Target, a bacterial XRE family transcriptional regulator: MNKIEFLQDLGFAIKVARLRQKMSQERLAELSDCSMSYIGFVERGEKSISLYNFLKIANVLNLDLGKFLGDYKF

Starting design, an 85-residue minibinder: MLEDLSAEEIVEYLKKGINSAYFKEFLKELLESKGDKEKFQAVMLKYAKPLDEKFSDDEAMELLIVLYNLWSTEEGVEMLKRFVQ

Backbone model:
């Protein structure tokens, strides 16, 4: 999987998890201490995500890392 | 660079990238979280900023993926134990 595909897959998975909780991008940004524009860029796969920001987002969304990360390779 | 490395080589890359006492402390905490996904995630969050300082976003995310995969198997846990001995 190349970097572009990884970022797009990861961003889409974040978006799906957020929407399943009926959460707005604004609310996710607030709870994860990120900007709303950053959340938008990440969800569209247009910006890389730092480990710290990813884990904050994962905590807010209660992501199961095993299901979320299980098949990714760089 | 990381795309050509085995999981063990990636852990060695992590070891070389950060302070040795810090590395061992990090891995000890990961091993102590065995069987508890919430603790694994809390440990990763605790060390995330130091990792982000030493590695690119792509490298840090790959380290997370590799460490999770090792942490989640008996064979992976045994390999991680060798690094903290």
């Amino acid at each position: 999987m190349n970097k572009i595909e990884f970022l797009q897959d990861l961003g889409f998975a974040i978006k799906v998890a957020r929407l399943r909780q009926k959460m707005s991008q604004e609310r996710l940004a607030e709870l994860s201490d990120c900007s709303m524009s950053y959340i938008g860029f990440v969800e569209r796969g247009e910006k890389s995500i730092s480990l710290y920001n990813f884990l904050k987002i994962a905590n807010v969304l209660n992501l199961d890392l095993g299901k979320f990360l299980g098949d990714y390779k760089f | 660079m990381l795309e050509d490395l085995s999981a063990e080589e990636i852990v060695e890359y992590l070891k070389k990238g950060i302070n040795s006492a810090y590395f061992k402390e990090f891995l000890k905490e990961l091993l102590e979280s065995k069987g508890d996904k919430e603790k694994f995630q809390a440990v990763m969050l605790k060390y995330a900023k130091p990792l982000d300082e030493k590695f690119s976003d792509d490298e840090a995310m790959e380290l997370l993926i590799v460490l999770y995969n090792l942490w989640s198997t008996e064979e992976g846990v045994e390999m991680l134990k060798r690094f903290v001995q």

The site is a mostly helical, hydrophobic surface formed by target F6, L51, Y52, F54, L55, L65 and L69, with loop residues S48, I49, S50, D64, Y72 and F74 nearby. The binder meets it with helices 3 and 4. All structures and binding outcomes here come from computation, and none is measured.

Each variant is built on the reference, the best design so far, and compared with it. Residues belong to the binder unless labelled as the target's.

## Variant 1

The mutations are K37→N + Q41→W + A60→M + E62→L. K37 forms a salt bridge with target D64, Q41 hydrogen-bonds to target N59, and A60 and E62 touch target L51 and F74, respectively. The set is predicted to destabilize the complex greatly. Both polar links disappear, W41 lies against target L65 and L69, and binder L51 loses target L51. The added bulk may displace neighbouring contacts.

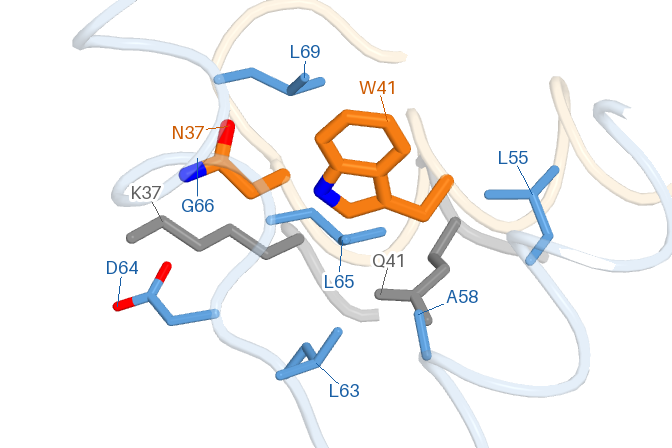
Q41→W and K37→N near target D64, L65 and L69, with old side chains gray, new ones orange and target residues blue. Throughout, dashed lines are the polar contacts of just the one model drawn; some don't hold up in repeat predictions, and the text doesn't count them.

## Variant 2

F40→Y + D52→L + D57→K + A60→G alters contacts with target L65 (F40), S48 to S50 (D57) and L51 (A60), plus D52's hydrogen bonds to the backbone of target L51 and Y52. This is expected to be a much weaker binder. No reliable pose emerges, so the cause is uncertain, though leucine cannot replace those backbone bonds.

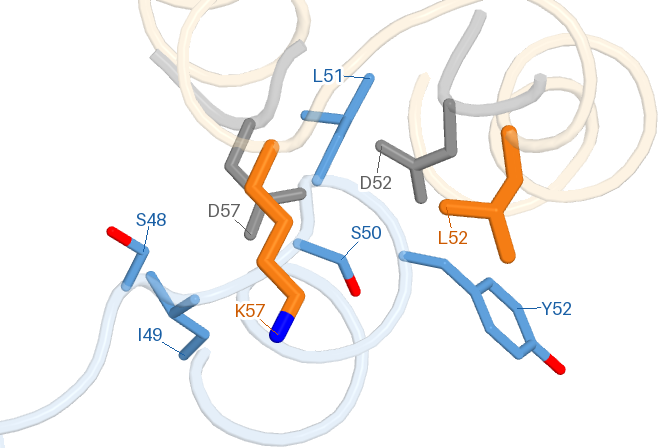
D57→K and D52→L beside target S48 through Y52.

## Variant 3

In F40→V + A48→M + L51→F + Y68→F, the old F40 and Y68 touch target L65, while A48 and L51 touch target L51. Binding is predicted to weaken sharply. The binder cannot be placed with confidence; larger side chains at 48 and 51 may crowd the same target leucine.

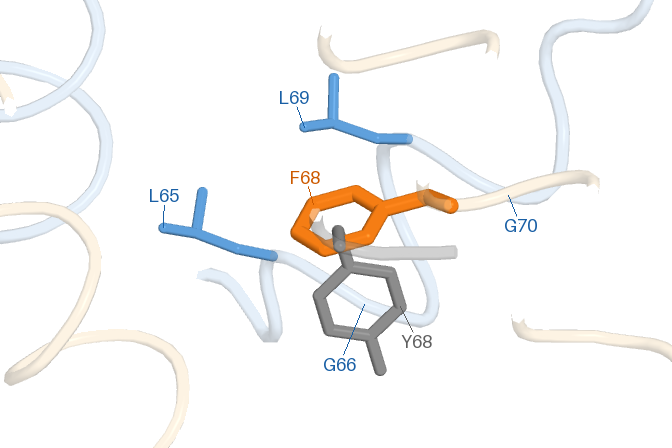
Y68→F with target L65, G66, L69 and G70.

## Variant 4

L51→E + M61→L changes two residues touching target L51, with M61 also reaching target I49 and F54. The pair is predicted to destabilize the complex severely. E51 finds no steady partner, L61 contacts target F6 and L51, and D52 loses its backbone hydrogen bonds. A charge beside this hydrophobic patch plausibly disturbs the neighbouring aspartate.

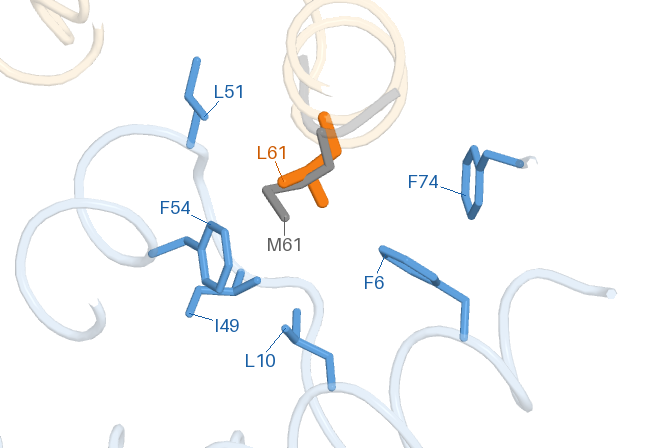
M61→L among target F6, I49, L51 and F54.

## Variant 5

Next is Q41→N + A48→W + D57→G + E62→I. Q41 bonds to target N59, A48 sits against target L51 and Y52, D57 bonds to target S48, and E62 touches target F74. A far weaker binder is expected. N41 bonds to the target L63 backbone instead, G57 loses contact, and W48 extends to target L55. Binder L51 and D52 both release target L51, suggesting that tryptophan wedges the surfaces apart.

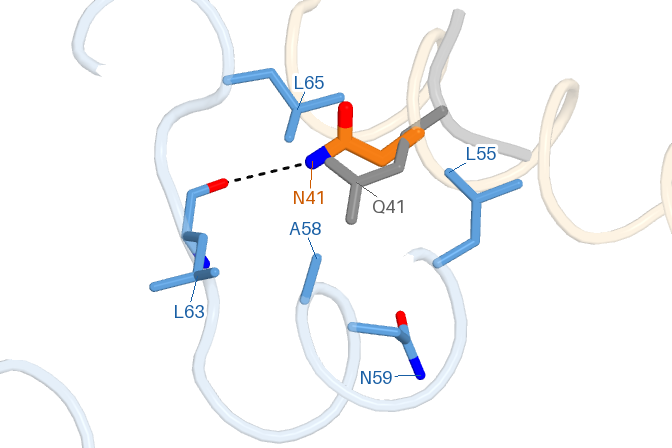
Q41→N near target N59, L63 and L65.

## Variant 6

L45→N + I65→A replaces L45, which lies against target Y52 and L55, and I65, which meets target F6, Y72 and F74. The prediction is weaker binding. N45 retains only target L55 and A65 only target Y72, so lost hydrophobic packing is the likely cost.

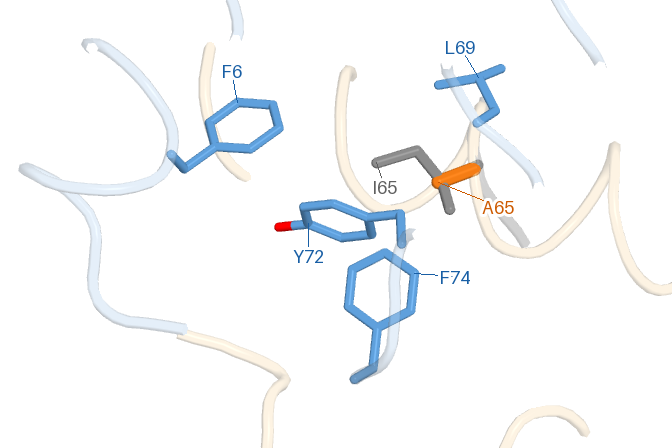
I65→A facing target F6, Y72 and F74.

## Variant 7

A21→K changes a loop residue with no steady target contact. Predicted binding is essentially unchanged. The lysine also stays clear of the target, which probably explains the indifference. The starting design remains the reference.

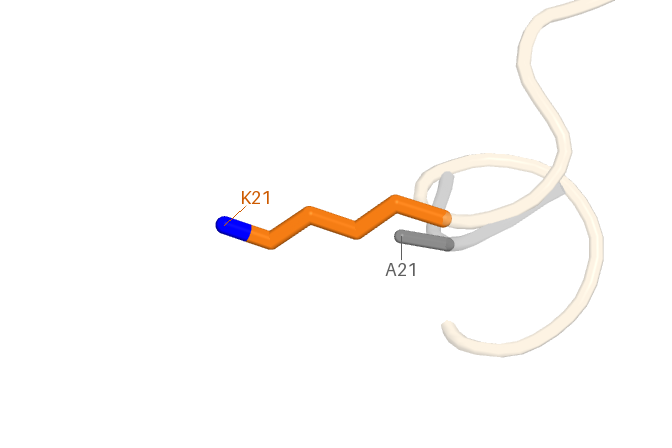
A21→K, with no target residue near enough to draw.

## Variant 8

Q41→V + L51→I + M61→Y + E62→I alters contacts with target N59 and L65 (Q41), L51 (L51), I49, L51 and F54 (M61), and F74 (E62). The combination is predicted to destabilize the complex. V41 cannot bond to target N59. Y61 gains target F6 and a hydrogen bond to the target I49 backbone but gives up target L51 and F54, where flexible methionine may fit better.

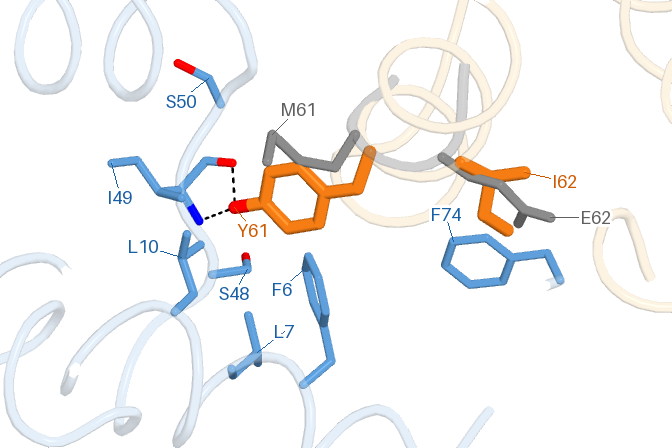
M61→Y and E62→I near target F6, I49 and F74.

## Variant 9

In D57→Y + L64→M, the old D57 bonds to target S48, and L64 nestles against target L51, F54 and L69. The variant is expected to bind about as well as the reference and is not kept. M64 preserves leucine's partners, Y57 lies on target I49 and S50, and D58 takes over the bond to target S48. These substitutes appear to compensate.

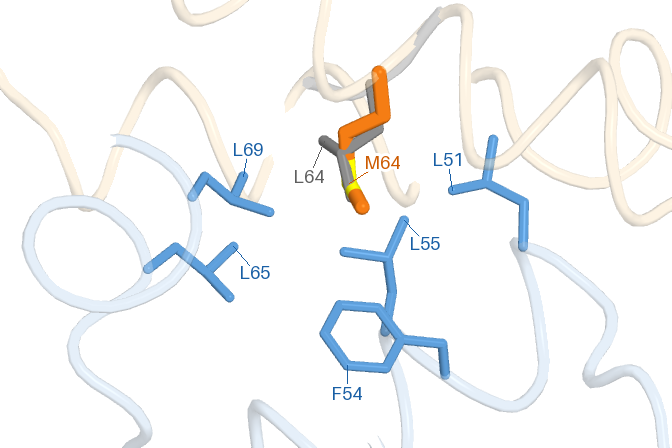
L64→M among target L51, F54 and L69.

## Variant 10

K37→I + A48→S replaces the lysine paired with target D64 and the alanine against target L51 and Y52. Together they are predicted to stabilize the complex, and this becomes the reference. I37 packs against target G66, while S48 keeps alanine's partners. The salt bridge appears dispensable, perhaps because nonpolar packing replaces it, but neither mutation is tested alone.

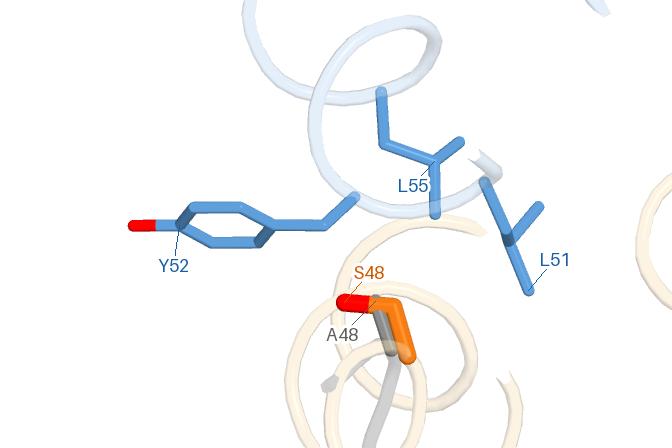
A48→S beside target L51, Y52 and L55.

## Variant 11

E3→N changes a loop residue lacking a steady target partner. No appreciable change in binding is predicted, and E3 stays. N3 only grazes target F74, probably too lightly to matter.

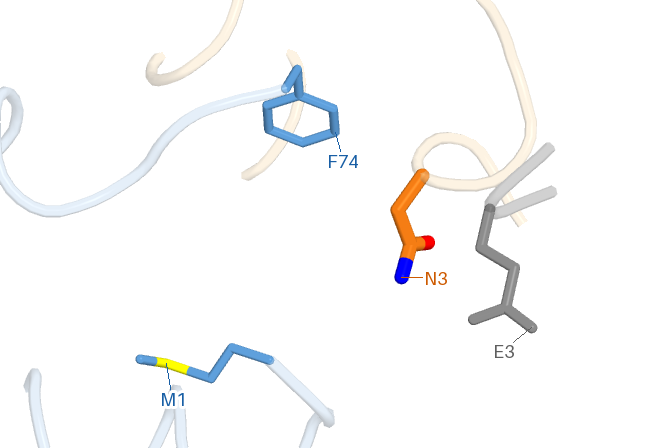
E3→N near target M1 and F74.

## Variant 12

L64→V shortens the side chain that meets target L51, F54 and L69. This alone is predicted to weaken binding greatly. V64 reaches only target L51, and I10 and V66 lose target F74. Since methionine kept leucine's contacts, reach is probably what valine lacks.

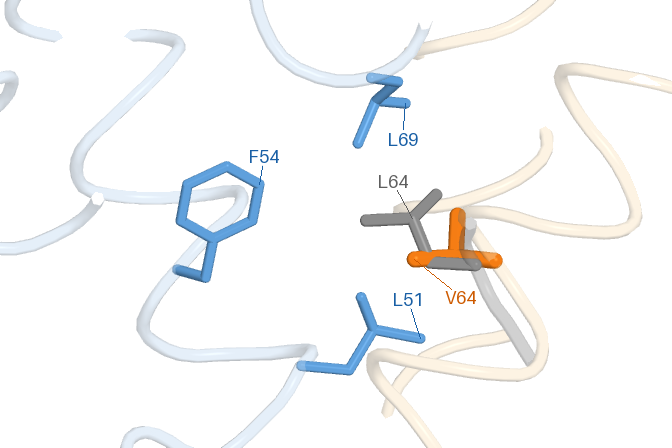
L64→V with target L51, F54 and L69.

## Variant 13

The mutations are E38→K + D58→F + E62→Q + V66→A. In the reference, E38 has no steady partner, D58 forms a salt bridge with target K3 and bonds to target S48, E62 touches target M1, and V66 touches target F74. A stronger binder is expected, and all four are carried forward. K38 hydrogen-bonds to target N62, F58 packs against target K3, F6 and F74, Q62 meets target F74, and A66 loses contact. Aromatic packing and the new hydrogen bond may both help, though their shares are unresolved.

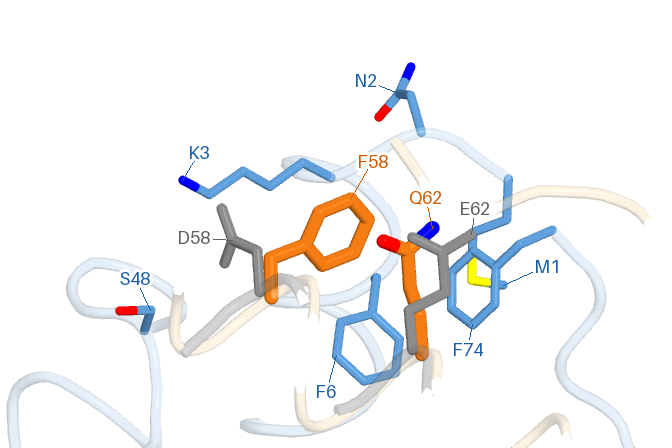
D58→F and E62→Q near target K3, F6 and F74.

## Variant 14

Y68→S removes a ring that now rests on target G66 and L69. The mutation is predicted to strengthen binding and joins the reference. S68 only brushes target L65 and G66, so the contacts do not explain the gain. The tyrosine may have been an awkward fit.

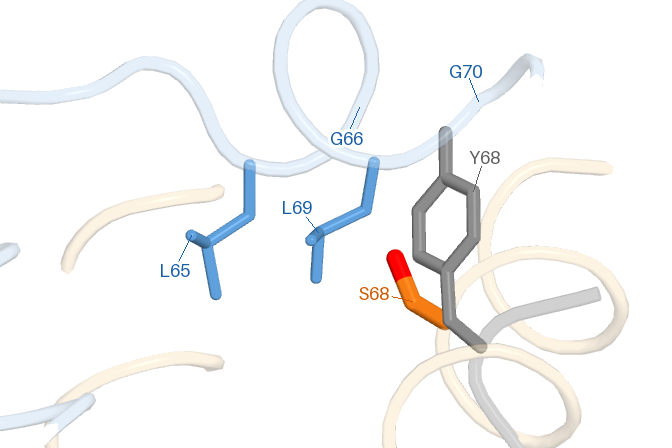
Y68→S beside target L65, G66 and L69.

## Variant 15

S48→D puts a charge where serine lies against target L51 and Y52. It is predicted to destabilize the complex substantially. D48 keeps only target Y52, K49 loses that ring, and D52 loses its bond to the target L51 backbone. Burying a carboxylate here, near the already negative D52, is probably costly.

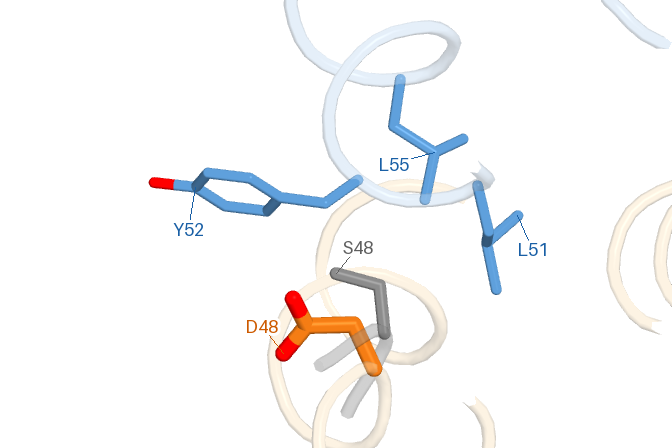
S48→D with target L51, Y52 and L55.

## Variant 16

I65→L swaps isomers at a position touching target F6, L69, Y72 and F74. The result is expected to be a much weaker binder. Leucine has the same partners, leaving the loss unexplained by contacts. Isoleucine's branching may suit this aromatic cluster better.

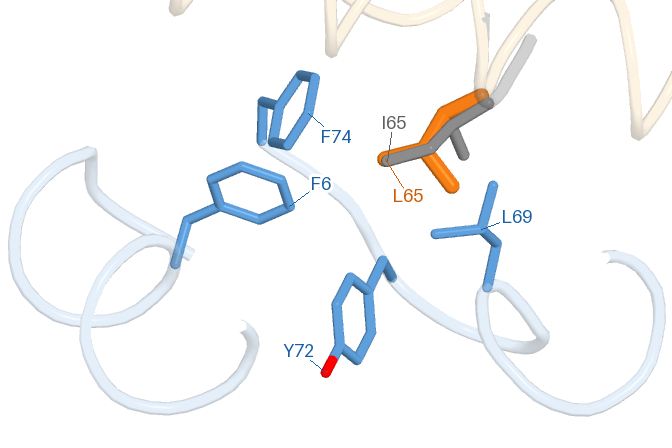
I65→L among target F6, L69, Y72 and F74.

## Variant 17

F40→M + K49→I changes F40, now in only light contact with target L65, and K49, which lies on target Y52. A large loss of binding is predicted. I49 keeps the tyrosine, but M40 has no steady partner, I37 leaves target L65, and Q41 loses its bond to target N59. One possibility is that F40 helps position helix 3.

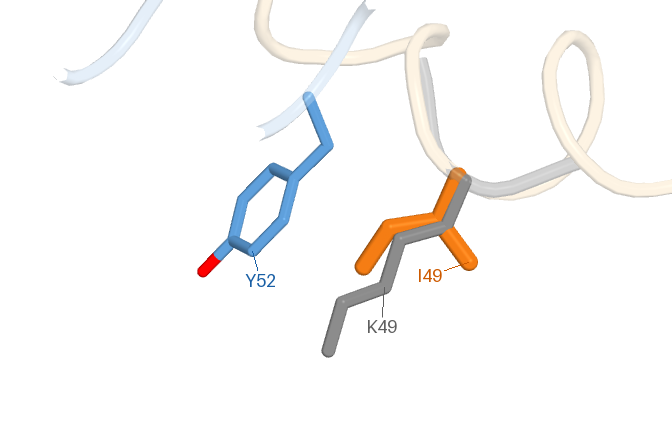
K49→I beside target Y52.

## Variant 18

L51→E + D52→P replaces the leucine touching target L51 and the aspartate bonded to the backbone of target L51 and Y52. The pair is predicted to weaken binding drastically. Neither new residue holds a contact, and Q41 and D57 lose their hydrogen bonds too. Proline cannot reproduce aspartate's bonds and may distort the helix, although E51 was also present in the setback of variant 4.

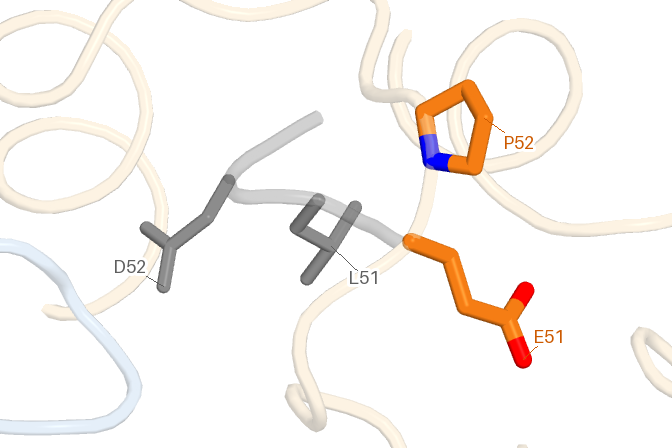
D52→P and L51→E, with the old binder overlaid on the new pose and no target residue close enough to draw.

## Variant 19

In K38→A + L45→F + K49→R + L64→V, the old K38 bonds to target N62 and the target L63 backbone. L45 and K49 touch target Y52, and L64 meets target L51, F54 and L69. The complex is predicted to be far less stable. A38 loses its bonds, F45 adds target K56, R49 keeps target Y52, and V64 again reaches only target L51. The valine, damaging alone in variant 12, could account for much of this.

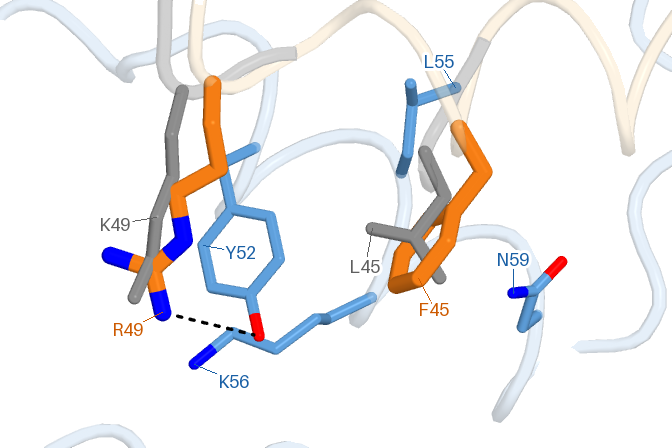
L45→F and K49→R near target Y52, L55 and K56.

## Final design

The best design is variant 14: MLEDLSAEEIVEYLKKGINSAYFKEFLKELLESKGDIKKFQAVMLKYSKPLDEKFSDFEAMQLLIALSNLWSTEEGVEMLKRFVQ

It carries K37→I + E38→K + A48→S + D58→F + E62→Q + V66→A + Y68→S. It is expected to be a much stronger binder than the starting design, and its interface is modelled with confidence.

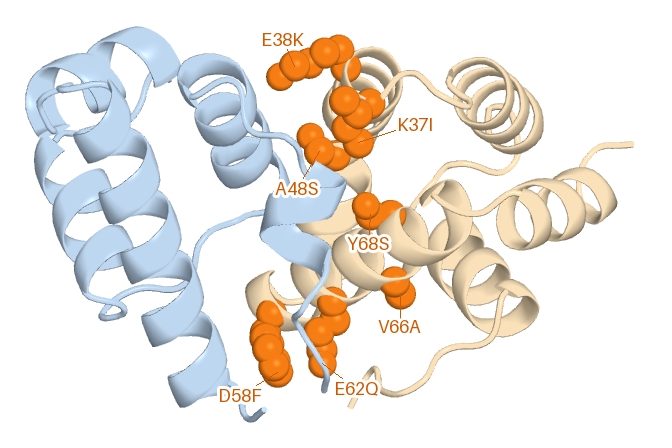
The whole final complex, with the target pale blue, the binder pale orange and side chains that differ from the start as orange spheres.

## What the target wants

The predictions favor a closely fitted hydrophobic core. Position 64 needs the reach of leucine or possibly methionine to meet target L51, F54 and L69, and position 65 prefers isoleucine against target F6, Y72 and F74. M44, L45, L51 and M61 complete the core. Position 48 suits a small, uncharged residue, and serine is favored over tyrosine at 68.

Around the core, the favored design has D52 bonded to the backbone of target L51 and Y52, Q41 to target N59, and K38 to target N62. It also places I37 on target L65 and F58 against target F6 and F74. Support for these comes only from combined mutations. The starting salt bridges appear expendable, and position 57 and loop positions 3 and 21 tolerate the changes in variants 9, 11 and 7.

The clearest things to avoid are aspartate at 48, valine at 64 and leucine at 65, each predicted to be very costly alone. Less directly, the predictions disfavor bulk at 48, charge at 51, and replacing F40 or D52.